# Mutations in a minibinder against a Mesorhizobium DUF6894 protein

The target is a DUF6894 domain-containing protein from an unclassified Mesorhizobium.

Target sequence: MPRYFFDTIEDSQIVRDDLGIDMSQLEMRAEAKRVLPSIAVEHPLALDRNEFVVRVRDENGCYVYEVSLILVARLLMA

Starting binder sequence: SEYNQNGPGDFEIQNAAQRFFKKNGLNFSEFSDELQDRVLSGLDRIYSKYGYLPPDEVREYLSKVLKEVRQ

Co-folded model of the target and the binder:
Amino acid sequence: MPRYFFDTIEDSQIVRDDLGIDMSQLEMRAEAKRVLPSIAVEHPLALDRNEFVVRVRDENGCYVYEVSLILVARLLMA
Amino acid sequence: SEYNQNGPGDFEIQNAAQRFFKKNGLNFSEFSDELQDRVLSGLDRIYSKYGYLPPDEVREYLSKVLKEVRQ
């Protein structure tokens, strides 16, 4: 079973995944996509445009997959 | 999947722990196994109660653990 490490990027801060999780490549791609909405929902939106990235490393430390979510939100009041 | 993975919340729980402590200048992976298990078990209880990790509940729980670590 391969092991993958999911680094996350939020507010230009990178949090490296030092623990990792064993899963198939297909599961890894699904998990990388699935986590982004939950990160975005929890994030205080101080800016109009916010970018959230999951970048996946394999056991050799090589990046093998990346998913980005861009959330644009603004007040429509004066 | 291998031991200690119990469904869709396991990644979210590990991710939440690592992000919280890193934002506070600590590396969760360097905590003792006992402390790691305690943190992850607590987050698992929160996840089980709500079906997700409510931000306020997580922050309140992990802030308590953070104070203990810094003593």
């Amino acid at each position: 079973m391969p092991r993958y490490f999911f680094d996350t990027i939020e507010d230009s801060q990178i949090v490296r995944d030092d623990l990792g999780i064993d899963m198939s490549q297909l599961e890894m791609r699904a998990e990388a996509k699935r986590v982004l909405p939950s990160i975005a929902v929890e994030h205080p939106l101080a800016l109009d445009r916010n970018e959230f990235v999951v970048r996946v490393r394999d056991e050799n430390g090589c990046y093998v997959y990346e998913v980005s979510l861009i959330l644009v939100a603004r007040l429509l009041m004066a | 999947s291998e031991y200690n993975q119990n469904g869709p919340g396991d990644f979210e729980i590990q991710n939440a722990a690592q992000r919280f402590f890193k934002k506070n200048g600590l590396n969760f992976s360097e905590f003792s196994d006992e402390l790691q298990d305690r943190v992850l078990s607590g987050l698992d209880r929160i996840y089980s109660k709500y079906g997700y990790l409510p931000p306020d509940e997580v922050r309140e729980y992990l802030s308590k653990v953070l104070k203990e670590v810094r003593q």

All structures and outcomes here are computed predictions, with no measured affinities behind them.

## Step 1: Q14W

Q14, in the binder's first helix, lies against L19 and I21 in a target loop. Replacing it with tryptophan is predicted to be harmful. The variant has no reliably modelled binding position, so its contacts are unknown. Hydrophobic neighbors often suit tryptophan, but here the large ring may lack room.

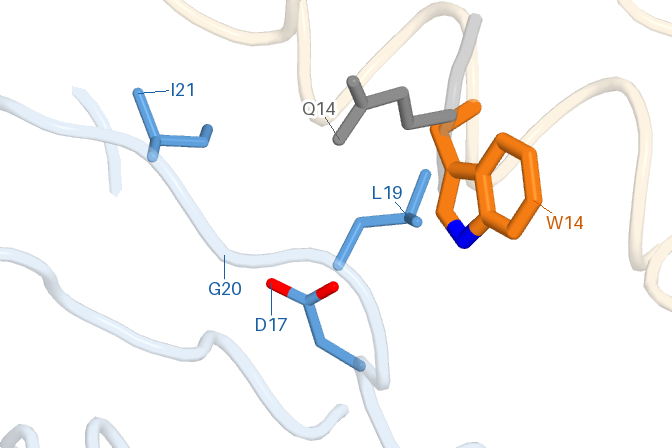
Q14W near target L19, G20 and I21, with the old side chain in gray, the new one in orange and target residues in blue. Dashes in these pictures mark polar contacts in a single prediction; some don't hold up in repeat predictions, and the text doesn't count them.

## Step 2: R19I

Binder R19, also in helix 1, forms salt bridges with target E10 and E42 and rests against target V15 and I39. With isoleucine here, the design scores below the start and cannot be placed with confidence. Arginine offers both a nonpolar stem and a charged tip, and isoleucine probably substitutes for the stem at best.

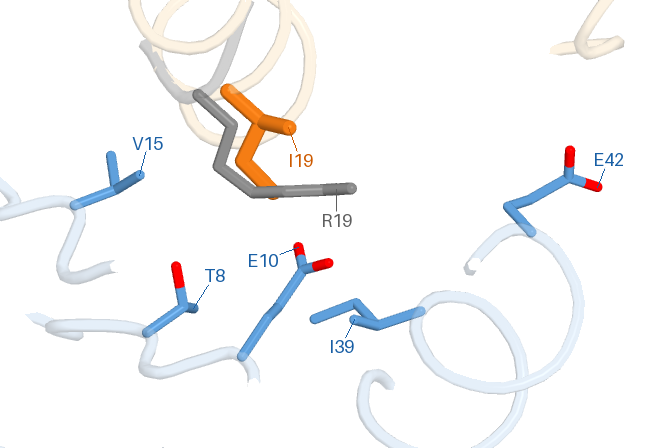
R19I with target E10, V15, I39 and E42.

## Step 3: E12Q/R19W

In helix 1, glutamine replaces E12, which only grazes target R34, V35 and S38, while tryptophan replaces the salt-bridging R19. Predicted binding is reduced, and the geometry of the complex is uncertain. Losing the arginine's charge is a plausible cause, although the two mutations are not separated.

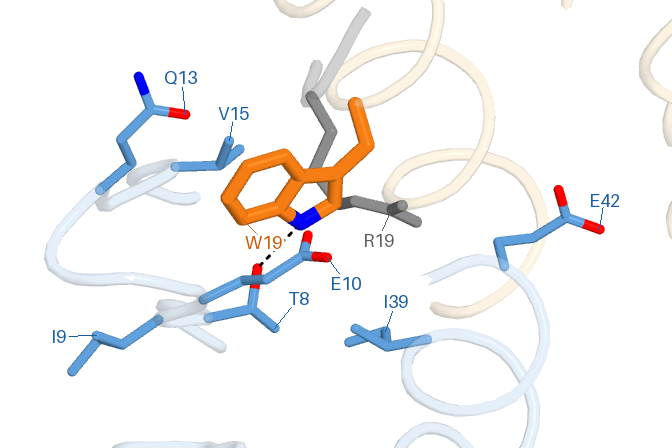
R19W with target T8, E10, V15, I39 and E42.

## Step 4: F28W

F28 sits in a binder loop and leans on target L19. Enlarging it to tryptophan is predicted to destabilize the complex. No dependable structure emerges, but since both residues are aromatic, the difficulty may be the size or shape of the new ring.

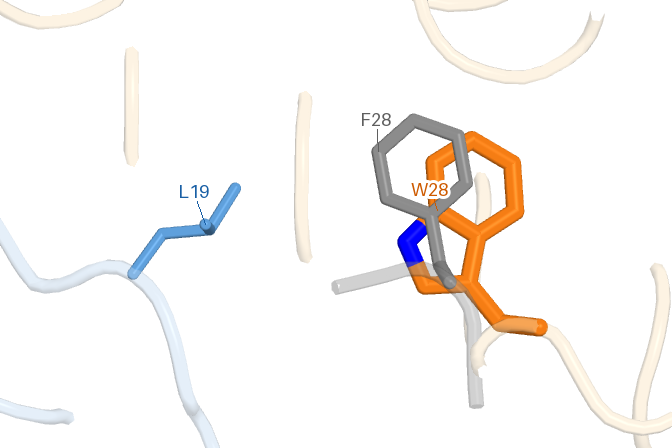
F28W beside target L19.

## Step 5: Q18S/K23H

Both mutations fall in helix 1. Binder Q18 hydrogen-bonds to target D17 and the backbone of target D18, and touches target L19. Binder K23 forms a salt bridge with target E10.

The modelled interaction gets weaker, with no clear binding arrangement. Serine is probably too short for glutamine's hydrogen bonds, and histidine, mostly uncharged at neutral pH, is a poor stand-in for lysine. Either change could be responsible.

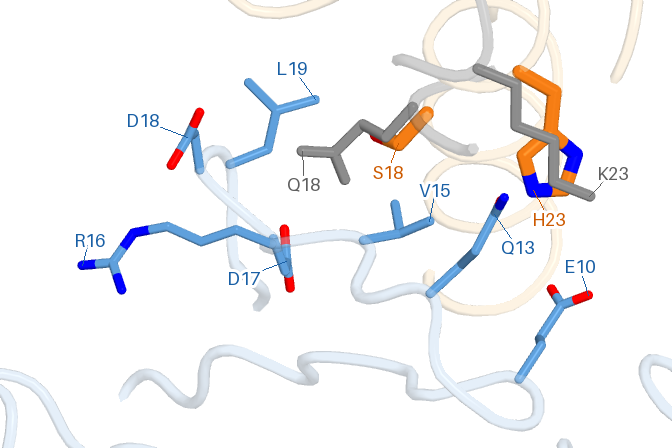
Q18S/K23H with target E10, D17, D18 and L19.

## Step 6: N15L/Q18W

Leucine replaces N15, a helix 1 residue in light contact with target T8, V35 and I39, and tryptophan replaces the hydrogen-bonding Q18. The pair scores below the starting design, which remains the current lead. The new contacts cannot be read reliably. One possibility is that tryptophan cannot reproduce glutamine's bonds to the target loop, but this step alone cannot assign the loss.

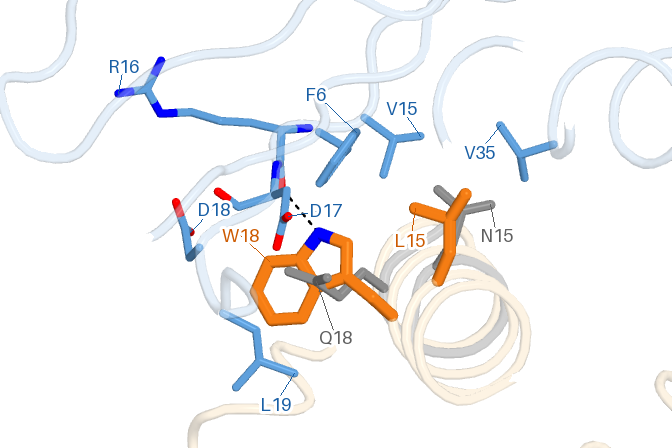
N15L/Q18W with target F6, D17, D18, L19 and V35.

## Step 7: E12M/L53K

Binder E12 skims target R34, V35 and S38, while L53, in a binder loop, just reaches target E42. Changing them to methionine and lysine is predicted to be harmless but brings no clear gain, so neither is kept.

M12 settles against target V35 and S38, and K53 brushes target V41. Elsewhere, binder S29 shifts its packing from target D18 to L19, and binder P55 loses its contact with target E42. These gains and losses may cancel, or may simply matter little.

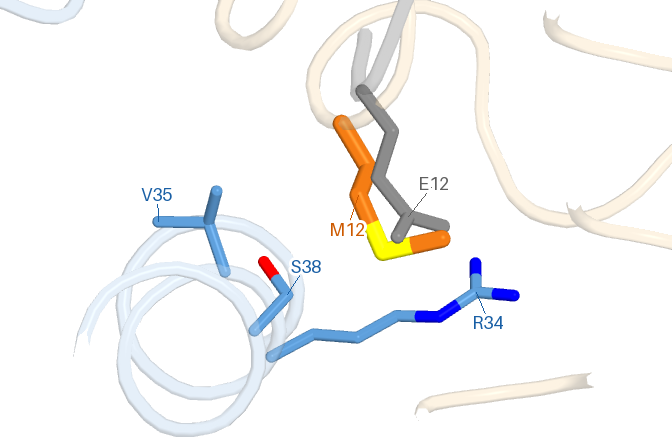
E12M with target R34, V35 and S38.

## Step 8: N15L

The leucine substitution now comes alone, replacing the asparagine that lightly touches target T8, V35 and I39. Predicted binding is improved, and this design becomes the current lead.

L15 makes only glancing contacts, with target F6, D17 and V35, so contacts alone do not explain the gain. A nonpolar side chain may cost less to shield from water near F6 and V35, and leucine also favors a helix more than asparagine does. The comparison points to Q18W as the harmful mutation in step 6.

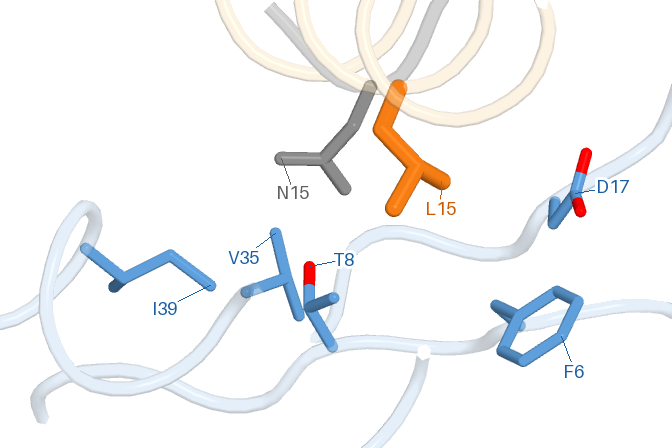
N15L with target F6, T8, D17, V35 and I39.

## Step 9: Q18V/S29K

In the current lead, Q18 hydrogen-bonds to target D17 and the D18 backbone, and S29, in a binder loop, also bonds to target D18. With valine and lysine in their places, the design scores far below the lead and has no trustworthy placement. Valine's side chain cannot form hydrogen bonds. Lysine complements aspartate in charge but may be too long for the space serine occupies. Their separate effects are unknown.

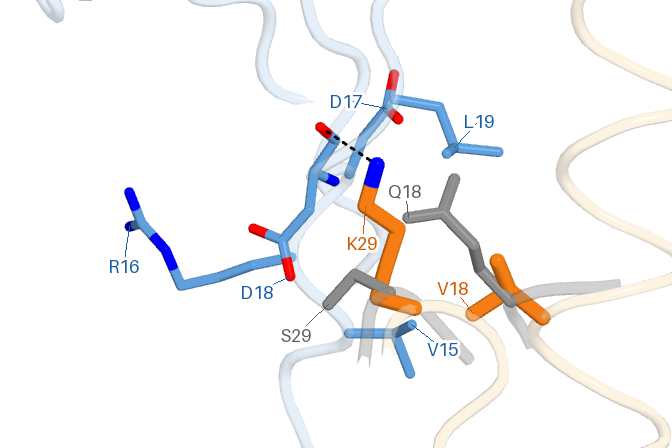
Q18V/S29K with target D17, D18 and L19.

## Step 10: R19M

Methionine replaces binder R19, which in this lead hydrogen-bonds to target T8, pairs with target E10 and lies against target V15 and I39. The mutation is predicted to be very harmful, and the bound structure is unresolved. Methionine is long and flexible like arginine, so this result, alongside the isoleucine and tryptophan variants, suggests that the charged, hydrogen-bonding tip is what matters.

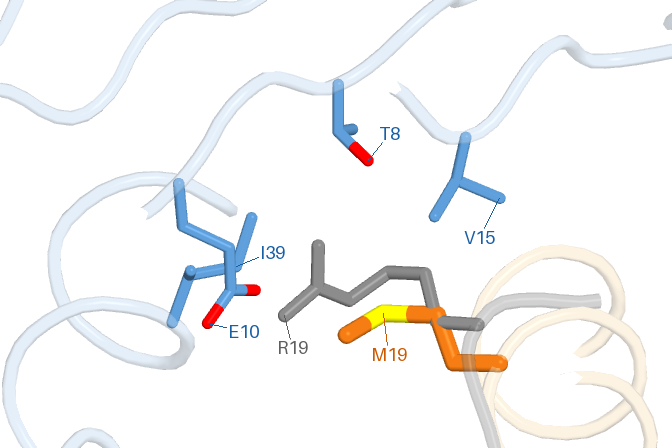
R19M with target T8, E10, V15 and I39.

## Step 11: Q14Y

Binder Q14 now touches target L19 and hydrogen-bonds to the backbone of target G20. When it becomes tyrosine, the modelled interaction gets much weaker, leaving no reliable contacts to inspect. Both aromatic replacements have lost ground here, which suggests that a slim, flexible amide fits this loop better than a rigid ring.

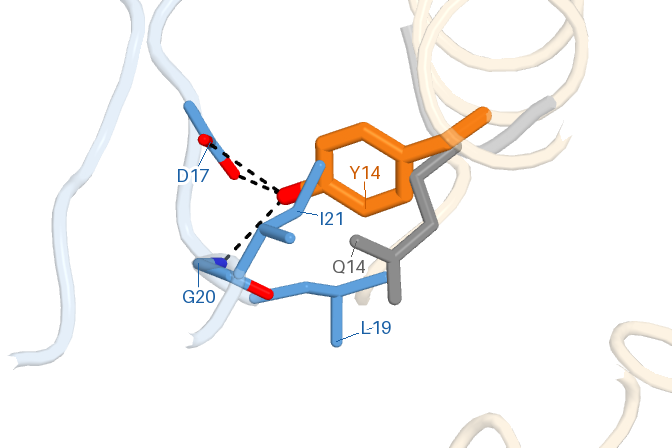
Q14Y with target L19, G20 and I21.

## Step 12: F11I/P55K

F11, in binder helix 1, rests on a largely hydrophobic patch formed by target F6, I21, E31 and V35. P55, in helix 3, touches target E42. With isoleucine and lysine at these positions, predicted binding is essentially unchanged, and the current lead stays.

I11 keeps the same partners and adds target M23, while K55 still contacts target E42. Binder L15 closes in on target D17 and V35, but binder E12 comes near the like-charged target E31. That repulsion may offset the extra packing. The patch does not appear to require an aromatic ring.

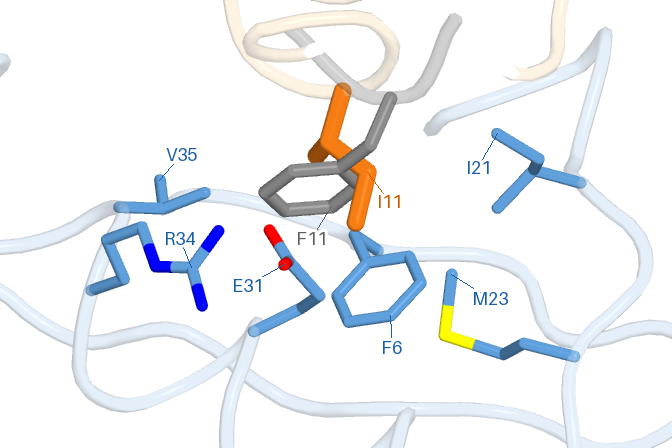
F11I with target F6, I21, M23, E31 and V35.

## Step 13: F11L/K22N

Leucine replaces F11 on the same patch, and asparagine replaces K22, a helix 1 residue lying against target V15. Together they are predicted to stabilize the complex greatly, and both join N15L in the current lead.

L11 retains target F6, I21, E31 and V35, N22 retains target V15, and binder L15 gains firmer contact with target D17. Such modest changes do not explain so large an effect. Leucine may fit the patch more comfortably than phenylalanine or isoleucine, or asparagine may suit position 22 better, but neither mutation is tested alone.

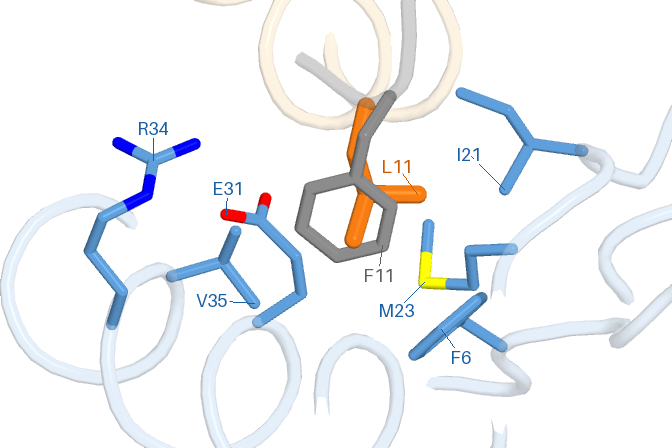
F11L with target F6, I21, E31 and V35.

## Step 14: L15Q

Binder L15 now nestles against target F6, D17 and V35. Exchanging it for glutamine is predicted to be harmful. Q15 has only faint contact with target F6, T8, V35 and I39. Leucine has now scored above both polar amides, consistent with a preference for a nonpolar side chain. Since glutamine forms helices readily, helix preference alone is an unlikely explanation.

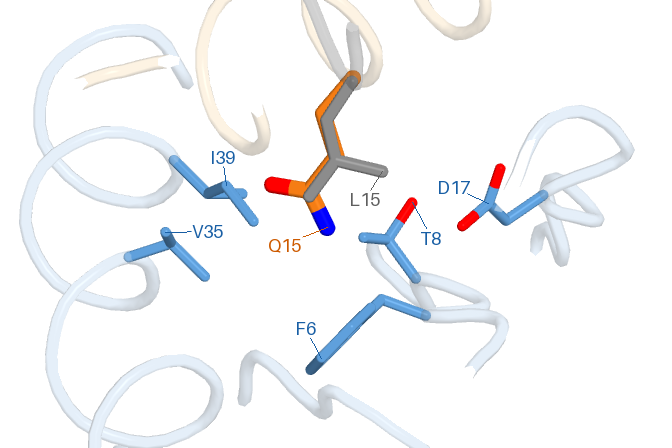
L15Q with target F6, T8, D17, V35 and I39.

## Step 15: E12L/Q18N

In the current lead, E12 forms a salt bridge with target R34, and Q18 holds its hydrogen bonds to target D17 and D18. Substituting leucine and asparagine reduces predicted binding, so both mutations are dropped.

L12 touches target V35 but cannot form the salt bridge. N18 bonds to the backbone of target R16 in place of glutamine's partners. Binder L15 also loses its packing against target D17, as does binder R19 against target V15. Shortening the amide by one carbon seems to redirect its bonding, though the lost salt bridge may share the blame.

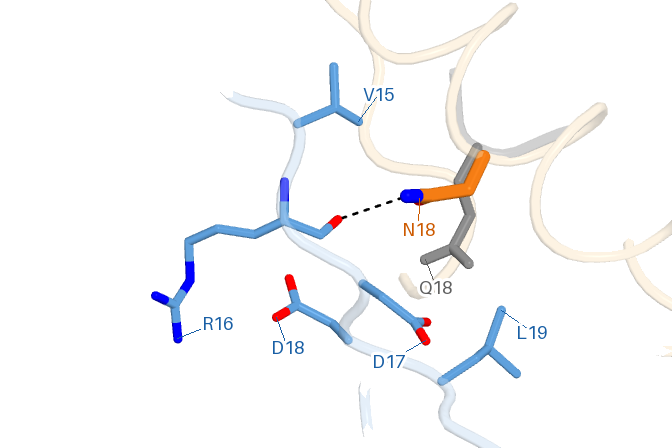
Q18N with target R16, D17, D18 and L19.

## Step 16: D10A

D10, in binder helix 1, makes only marginal contact with target I21. Alanine here is predicted to be helpful and is carried forward. A10 touches target I21 just as lightly, so the contacts offer no explanation. Alanine may steady the helix, or removing a negative charge may ease the approach to an acidic target surface.

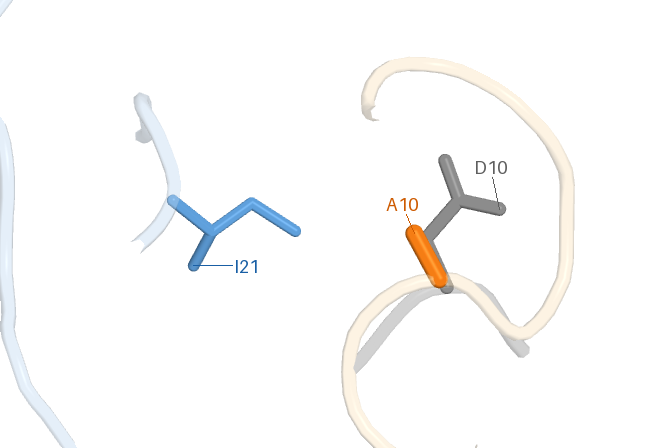
D10A beside target I21.

## The resulting design: D10A/F11L/N15L/K22N

The best design of the series carries D10A/F11L/N15L/K22N. It scores far above the start, and its interface is predicted with confidence.

Final binder sequence: SEYNQNGPGALEIQLAAQRFFNKNGLNFSEFSDELQDRVLSGLDRIYSKYGYLPPDEVREYLSKVLKEVRQ

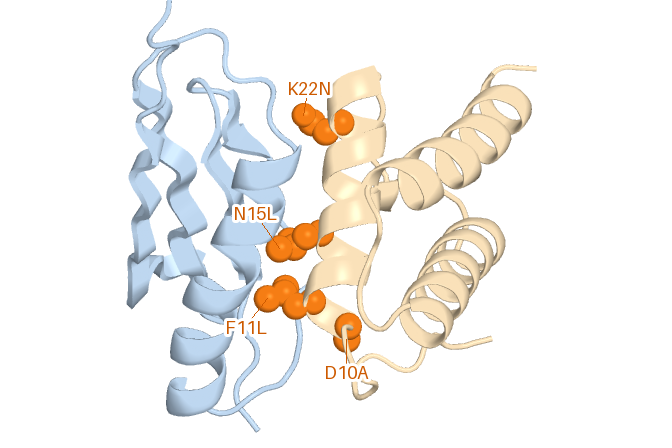
The whole final complex, with the target in pale blue, the binder in pale orange and the side chains of D10A/F11L/N15L/K22N as orange spheres.

## What this target wants from a binder

The predictions favor an interface carried mainly by helix 1, with medium-sized nonpolar side chains near target F6. Binder L11 covers target F6, I21, E31 and V35, while binder L15 meets target F6, T8 and D17. Leucine at 15 and alanine at 10 are each supported by single mutations, whereas L11 and N22 are supported only as a pair.

Along the target loop from D17 to G20, the predictions favor hydrogen-bonding side chains of suitable reach. Binder Q14 bonds to the target G20 backbone, binder Q18 to target D17 and the D18 backbone, and binder S29 to target D18. Binder F28 adds a nonpolar contact with target L19.

Complementary charges complete the modelled interface. Binder R19 pairs with target E10 and E42, binder K23 with target E10, and binder E12 with target R34, although position 12 appears more tolerant.

The predictions argue against uncharged replacements for binder R19, aromatic rings at 14 or 18, tryptophan at 28 and polar amides at 15. Shorter side chains at 18 also look unfavorable, though each is tested alongside another mutation.